The target is a DUF1450 domain-containing protein from Bacillota.

Target sequence: MKKIKVCKRCSNLDVDKIKIYGKELNYKVKVGCIGKCSRSCPELTDKFVGRLDKQFIICDSQEEFLKQMYELK

Starting nanobody binder, numbered sequentially along its chain: QLQLVESGGGLVQAGGSMRLSCAASGSLSGYAMGWHRQAPGKQRELVAAISDRTIWYEDSVKGRFTISRDNTKNTVYLQMNSLKVEDTAVYYCARLGLTPTGQDYWGQGTQVTVSS

The two are predicted to dock like this:
Amino acid sequence: MKKIKVCKRCSNLDVDKIKIYGKELNYKVKVGCIGKCSRSCPELTDKFVGRLDKQFIICDSQEEFLKQMYELK
Amino acid sequence: QLQLVESGGGLVQAGGSMRLSCAASGSLSGYAMGWHRQAPGKQRELVAAISDRTIWYEDSVKGRFTISRDNTKNTVYLQMNSLKVEDTAVYYCARLGLTPTGQDYWGQGTQVTVSS
Repeated sequence: MKKIKVCKRCSNLDVDKIKIYGKELNYKVKVGCIGKCSRSCPELTDKFVGRLDKQFIICDSQEEFLKQMYELK
Repeated sequence: QLQLVESGGGLVQAGGSMRLSCAASGSLSGYAMGWHRQAPGKQRELVAAISDRTIWYEDSVKGRFTISRDNTKNTVYLQMNSLKVEDTAVYYCARLGLTPTGQDYWGQGTQVTVSS
């Protein structure tokens, strides 16, 4: 089963939408610390970030992040 | 323009039941419908969602709340049983696009107040 982890404070993502999309796409969705955020890496302040399986994903928009979720096989 | 109108909110004693309705002016097929709530001083949170394939519930409401829909009436329901004071919030209905570019639509909300 595909896994996604996002942070309410650090990901800049609409976490509730991520939960719904994750359920539709058969992801196991976790909300919590993703290990890397704008506090430790200031260049991530305006980025949309999360973990998809083994990868830390950095996007310029939530749309791009959702595309990554749709494209993961 | 899609319109969503919530109804059914009000005052209820703890342990009681209440059913919320959300009437949509357009089709529900191909979308996820969500019930969200916002308690005073808190951020809005997803409570339950329903799509053509799936149903989802927040852990704090599992076994007490039931989401359902009637596609012939373009209406989504939230049956709330065993209500607790912490369930007090404004409840919002939303239709969520299930594509990366999908647009979301929100109702104006209905107040649910659970008294002890």

All structures and binding effects described here, however plausible, are computed predictions rather than measurements.

The first mutant combines A49Y and T54Y in the binder's CDR2 with T101Y in CDR3. Originally, A49 rests against target I20, T54 touches target K23 and hydrogen-bonds to E24, and T101 lies against target E63. Predicted affinity increases greatly, and all three mutations are carried forward. Y49 spans target I20, K23 and E24 and hydrogen-bonds to E24. Y54 contacts target K23 and E24 and bonds to N26, while Y101 only grazes the target. Broader coverage of the target helix probably helps, though this mutant alone cannot apportion the credit.

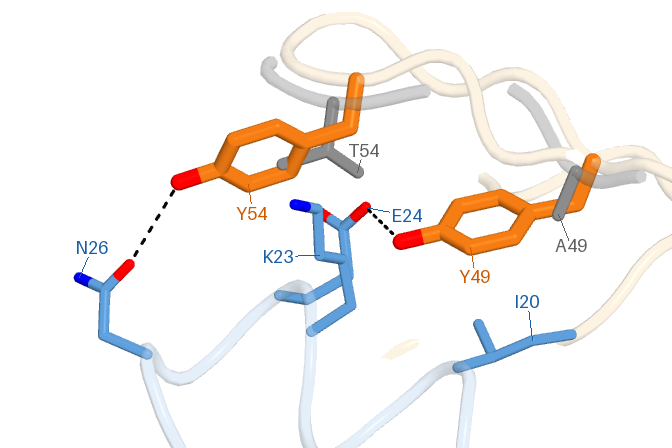
T54Y and A49Y beside target I20, K23, E24 and N26, with old side chains gray, new ones orange and target residues blue. Throughout, dashed lines are the polar contacts of just the one model drawn; a bond that most other predictions lack is treated as absent in the text.

Next, Y49A is joined by P100Y and D104S in CDR3. Y49 covers the helix around target I20, P100 nestles against target L66, K67 and Y70, and D104 forms a salt bridge with target K17. By the model, this mutant is far less likely to bind, and it is dropped. No reliable complex emerges, plausibly because separate parts of the interface are disturbed at once.

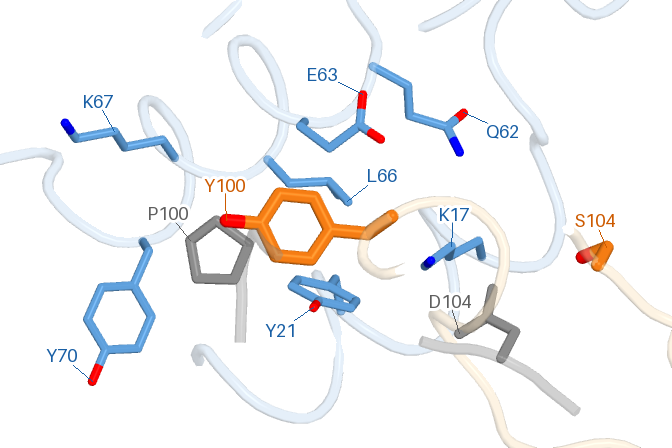
P100Y and D104S laid onto the earlier design's pose, near target K17, L66, K67 and Y70.

L96Y alters a CDR3 leucine that lies against target K17 and I20. Predicted affinity is essentially unchanged, so the leucine stays. Y96 touches target I20 but not K17, and nearby contacts shift: binder P100, for example, gains a backbone hydrogen bond to target K17 while leaving K67. The gains and losses appear to cancel.

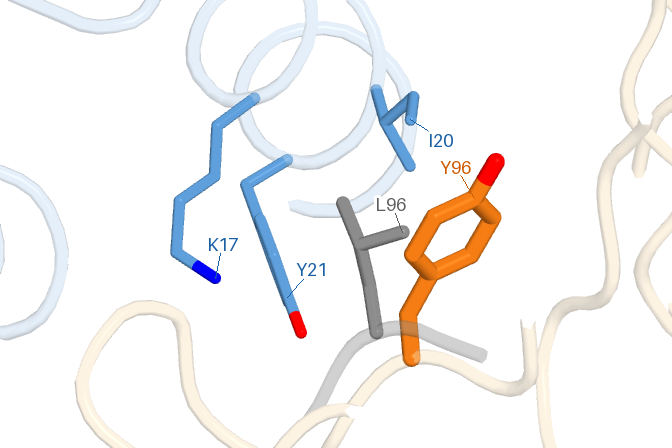
L96Y with target K17, I20 and Y21.

Y49A on its own removes the ring that covers target I20, K23 and E24, along with its hydrogen bond to E24. Predicted affinity decreases sharply, and Y49 is retained. The model cannot place the alanine mutant with confidence. Because nothing else changes, this comparison shows that the design depends on Y49, probably because a methyl group cannot reach across the helix as tyrosine does.

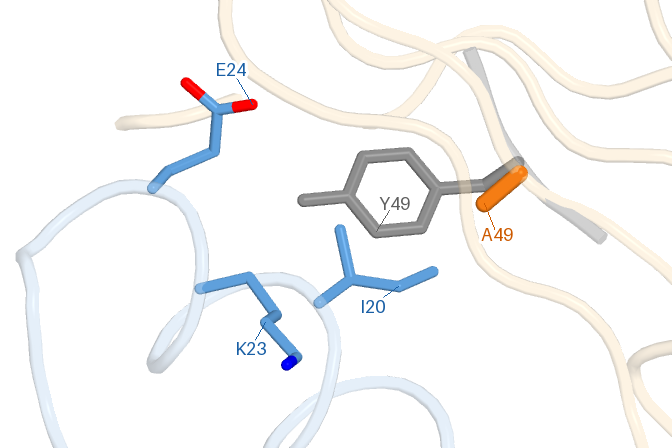
Y49A with target I20, K23 and E24.

In CDR3, T99F replaces a threonine whose backbone hydrogen-bonds to target Y21. The result is a large decrease in predicted affinity, and the mutation is discarded. F99 finds target E24, L25 and Y70, but the backbone bond disappears and binder P100 loses target L66 and K67. The bulky ring seems to win its contacts by pulling the loop out of position.

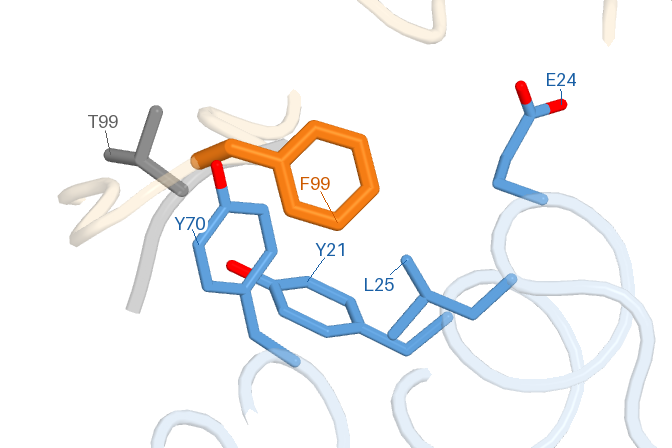
T99F among target Y21, E24, L25 and Y70.

Another mutant carries Y54K, L96A and T99A. In the best design so far, Y54 contacts target K23, E24 and N26, L96 touches target K17 and I20, and T99 bonds to target Y21. The model finds binding much less likely, so none is kept. K54 still reaches target K23 and N26, but A96 touches only target I20, and A99 hardly meets target Y21. Trimming CDR3 may loosen its fit, although the lysine could also contribute.

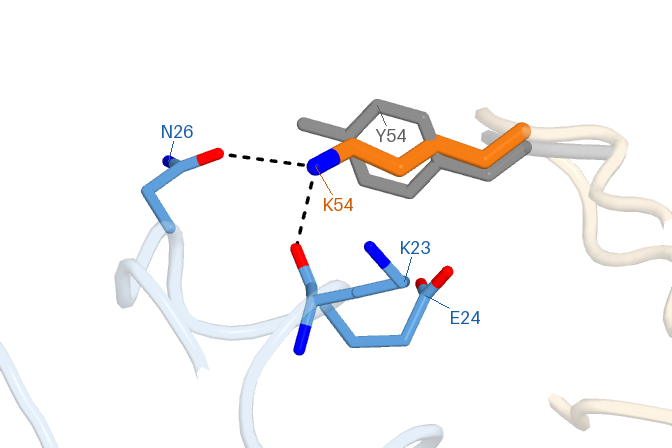
Y54K next to target K23, E24 and N26.

L98Y, Y101E and D104W all fall in CDR3. L98 sits against target Y21 and E24, Y101 brushes target E63 and K67, and D104 pairs with target K17. Predicted affinity decreases steeply, and the mutant is set aside. With no dependable pose, contacts cannot explain this. Crowding at position 98, repulsion from target E63 and loss of the salt bridge are all possibilities.

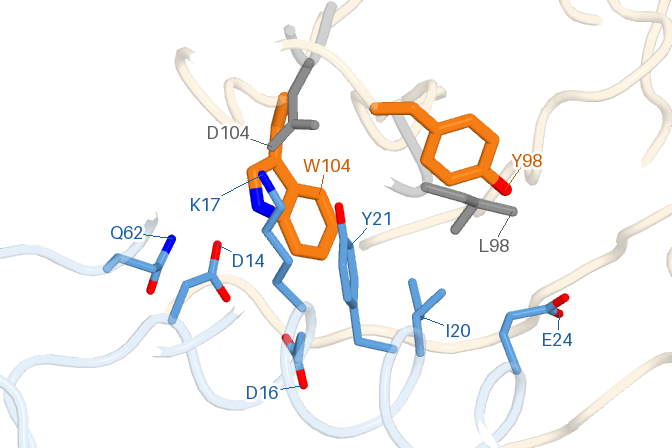
L98Y and D104W superimposed on the earlier design's pose, near target K17, I20, Y21 and E24.

Y54T and Y101T restore two starting threonines, alongside G97A in CDR3. Beforehand, Y54 contacts target K23, E24 and N26, Y101 skims target E63 and K67, and G97 scarcely reaches target Y21. Predicted affinity increases, making this the best design so far. T54 hydrogen-bonds to target E24, T101 settles against target E63, and binder R53 and W56 gain contact with target E24 and K23, respectively. A97 remains marginal to the interface but might stiffen the loop. The effects cannot be separated, yet the tyrosines at 54 and 101 are evidently dispensable here.

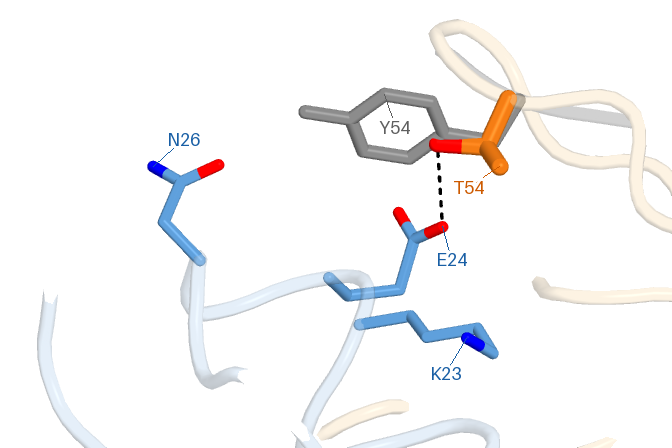
Y54T with target K23, E24 and N26.

R53K exchanges one positive CDR2 side chain for another. The arginine leans on target E24 and hydrogen-bonds to its backbone. By the model, the mutant is about as likely to bind as before, and R53 remains. Lysine reproduces both interactions, which suggests that either long, basic residue can serve.

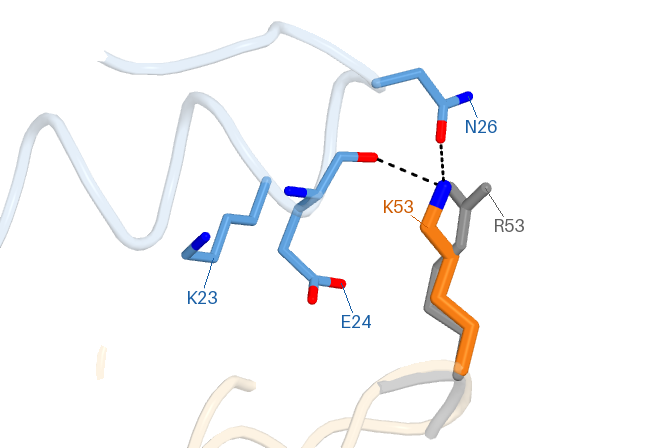
R53K near target K23, E24 and N26.

S29D in CDR1 comes with Y49A and T99R. S29 has no consistent contact with the target, whereas Y49 covers target I20, K23 and E24, and T99 bonds to target Y21. Predicted affinity decreases by a wide margin, and the mutations are not adopted. D29 still makes no steady contact, A49 reaches only target I20, and R99 just brushes target Y21, which also loses its bond to the backbone of binder L98. Removing Y49 may be explanation enough, with the disturbed CDR3 perhaps adding to the cost.

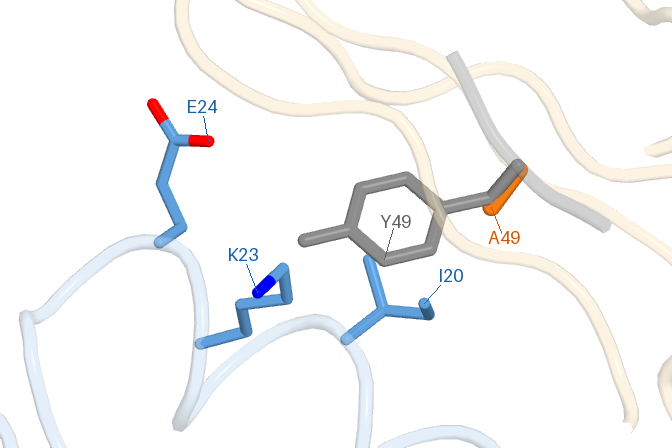
Y49A facing target I20, K23 and E24.

L96I, P100S and D104Y are tried together. L96 touches target K17, I20 and Y21, P100 fits against target L66, K67 and Y70, and D104 pairs with target K17. This combination is far less likely to bind, by the model, and is rejected. I96 loses target K17, S100 keeps only target K67, and Y104 touches target K17 without a salt bridge. Both reduced nonpolar contact and the missing charge pair probably matter.

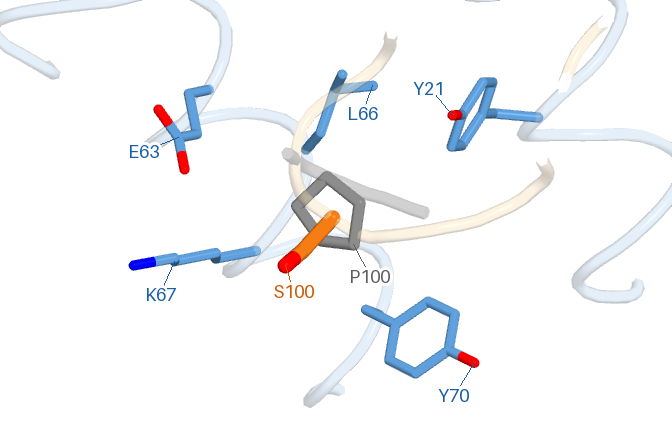
P100S with target Y21, E63, L66, K67 and Y70.

The next mutant brings together Y49A, T54V and L98Y. All three original residues contact target E24, and L98 also rests on target Y21 and bonds through its backbone to target Y21 and Y70. A large decrease in predicted affinity leaves the best design so far unchanged. The model settles on no trustworthy arrangement. Valine lacks threonine's hydroxyl and Y98 may be too large, but since Y49A alone was so damaging, neither can be judged here.

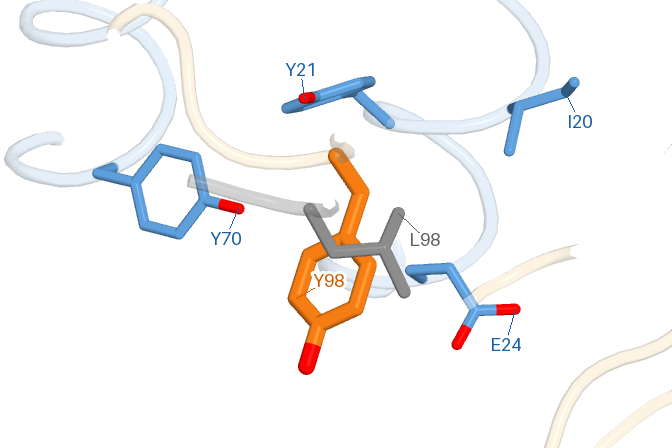
L98Y overlaid on the earlier design's pose, with target I20, Y21, E24 and Y70.

Y49R, T54R and T99L replace two residues that hydrogen-bond to target E24 and one that bonds to target Y21. The model rates binding as much less likely, and all three are abandoned. No convincing complex is predicted. Arginines might seem natural partners for target E24, but target K19 and K23 lie nearby and could repel them, and the ring of binder Y49 is gone as well.

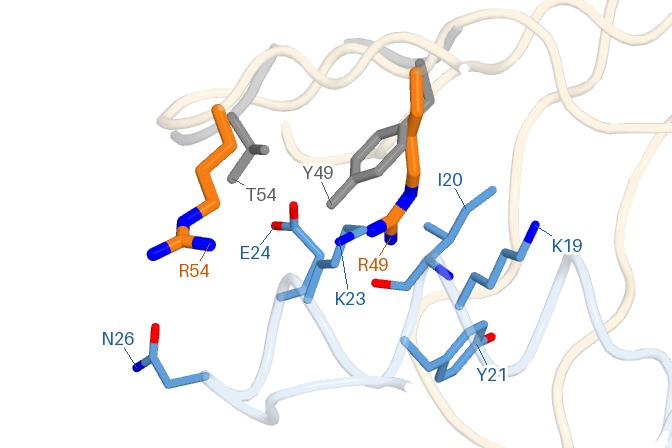
Y49R and T54R placed on the earlier design's pose, near target K19, I20, K23 and E24.

L96Y is now made in the design carrying T54, A97 and T101, where the leucine touches target K17, I20 and Y21. Predicted affinity increases, and Y96 is carried forward. The tyrosine keeps all of those partners, while framework residue H36 gains contact with target D16 and binder R53 eases away from target E24. The larger ring may fill this site better in the altered loop. A mutation that is neutral in one background can therefore help in another.

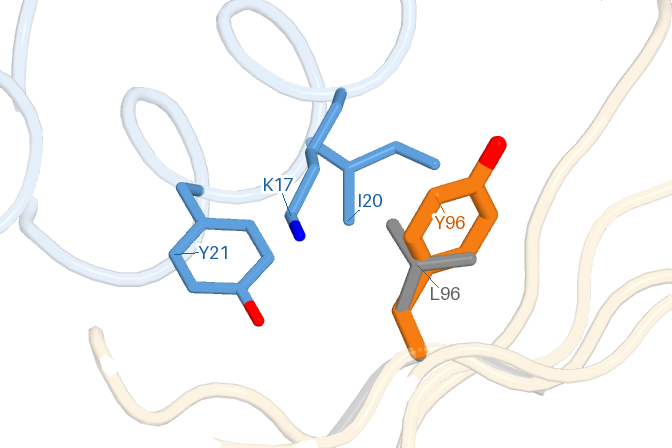
L96Y alongside target K17, I20 and Y21.

Y49N, R53K and D104N change the tyrosine spanning target I20, K23 and E24, an arginine now only grazing target E24, and the aspartate paired with target K17. Predicted affinity decreases greatly, so the mutant is dropped. Its pose is too uncertain to interpret. As R53K made little difference earlier, the lost ring and the lost negative charge are the likelier causes.

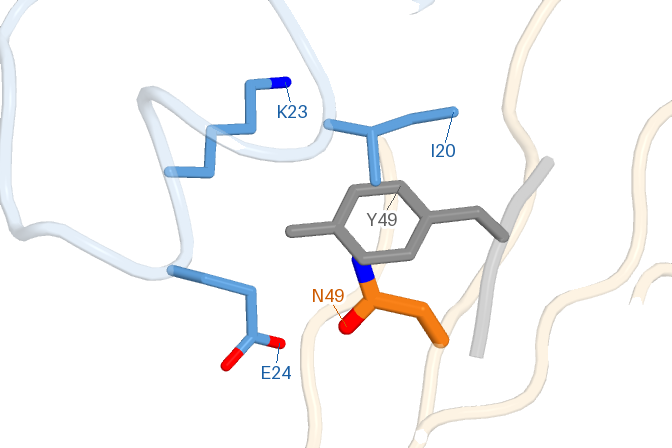
Y49N with target I20, K23 and E24.

S51K alters a small CDR2 residue that hydrogen-bonds to target E24. Binding becomes far less likely in the model, and the serine stays. K51 does form a salt bridge with target E24, but binder Y49 and T54 both lose their hydrogen bonds to it, and Y96 loses target K17. The long lysine apparently disrupts a network worth more than the new charge pair.

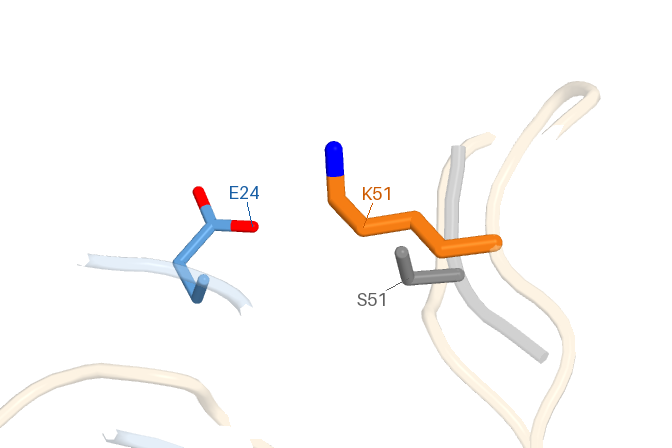
S51K beside target E24.

W56Y in CDR2 is combined with L98I and T99L. W56 lies against target K23, L98 contacts target Y21, E24 and Y70, and T99 bonds to target Y21. Predicted affinity decreases, and these mutations are not kept. Y56 and I98 preserve their predecessors' contacts, but L99 shifts to target Y70. Binder Y96 also loses target K17 and Y21, and H36 loses target D16, suggesting a less snug fit beyond the mutated sites.

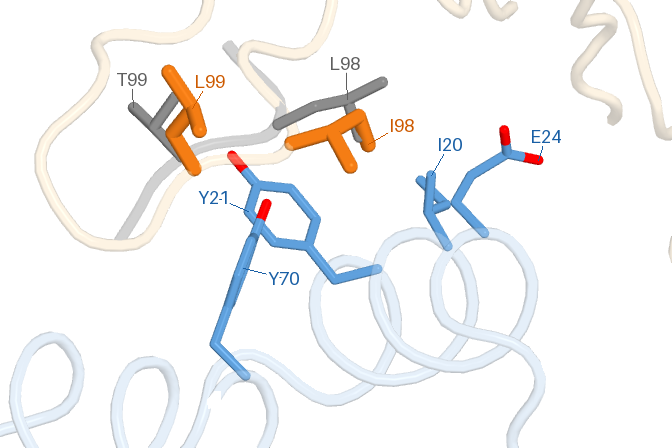
L98I and T99L with target I20, Y21, E24 and Y70.

The best design overall differs from the start by A49Y, L96Y and G97A. Its predicted affinity is far higher, and its interface is modelled with confidence.

Final sequence: QLQLVESGGGLVQAGGSMRLSCAASGSLSGYAMGWHRQAPGKQRELVAYISDRTIWYEDSVKGRFTISRDNTKNTVYLQMNSLKVEDTAVYYCARYALTPTGQDYWGQGTQVTVSS

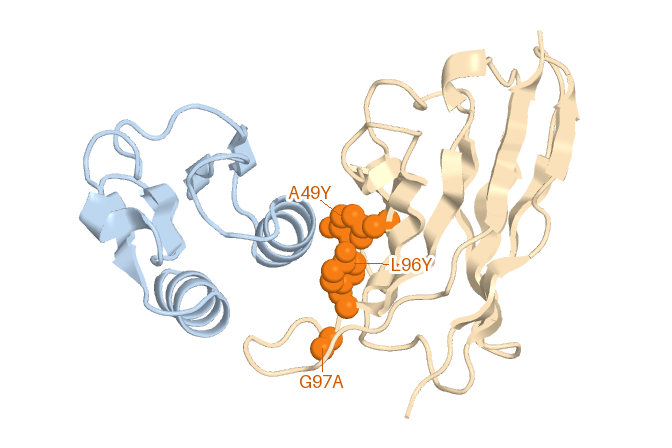
The whole final complex, with the target pale blue, the binder pale orange and the side chains that differ from the start as orange spheres.

The predictions favor a binder that covers the target helix from D16 to E24. The clearest preference is for tyrosine at binder position 49, lying across target I20, K23 and E24. The small hydroxyl residues S51 and T54 join it in hydrogen-bonding to target E24, while position 53 accepts arginine or lysine. Around them, binder W56 rests on target K23, and framework H36 and L46 meet target D16.

In CDR3, the model prefers tyrosine at 96, against target K17, I20 and Y21, when the binder also has T54, A97 and T101. The favored loop keeps the backbone bonds from L98 and T99 to target Y21, a proline at 100 against target L66, K67 and Y70, and an aspartate at 104 opposite target K17, although positions 98, 100 and 104 were changed only in combinations. The predictions argue against shrinking Y49, placing lysine at 51 or phenylalanine at 99, and more broadly against new contacts that displace those already holding the interface together.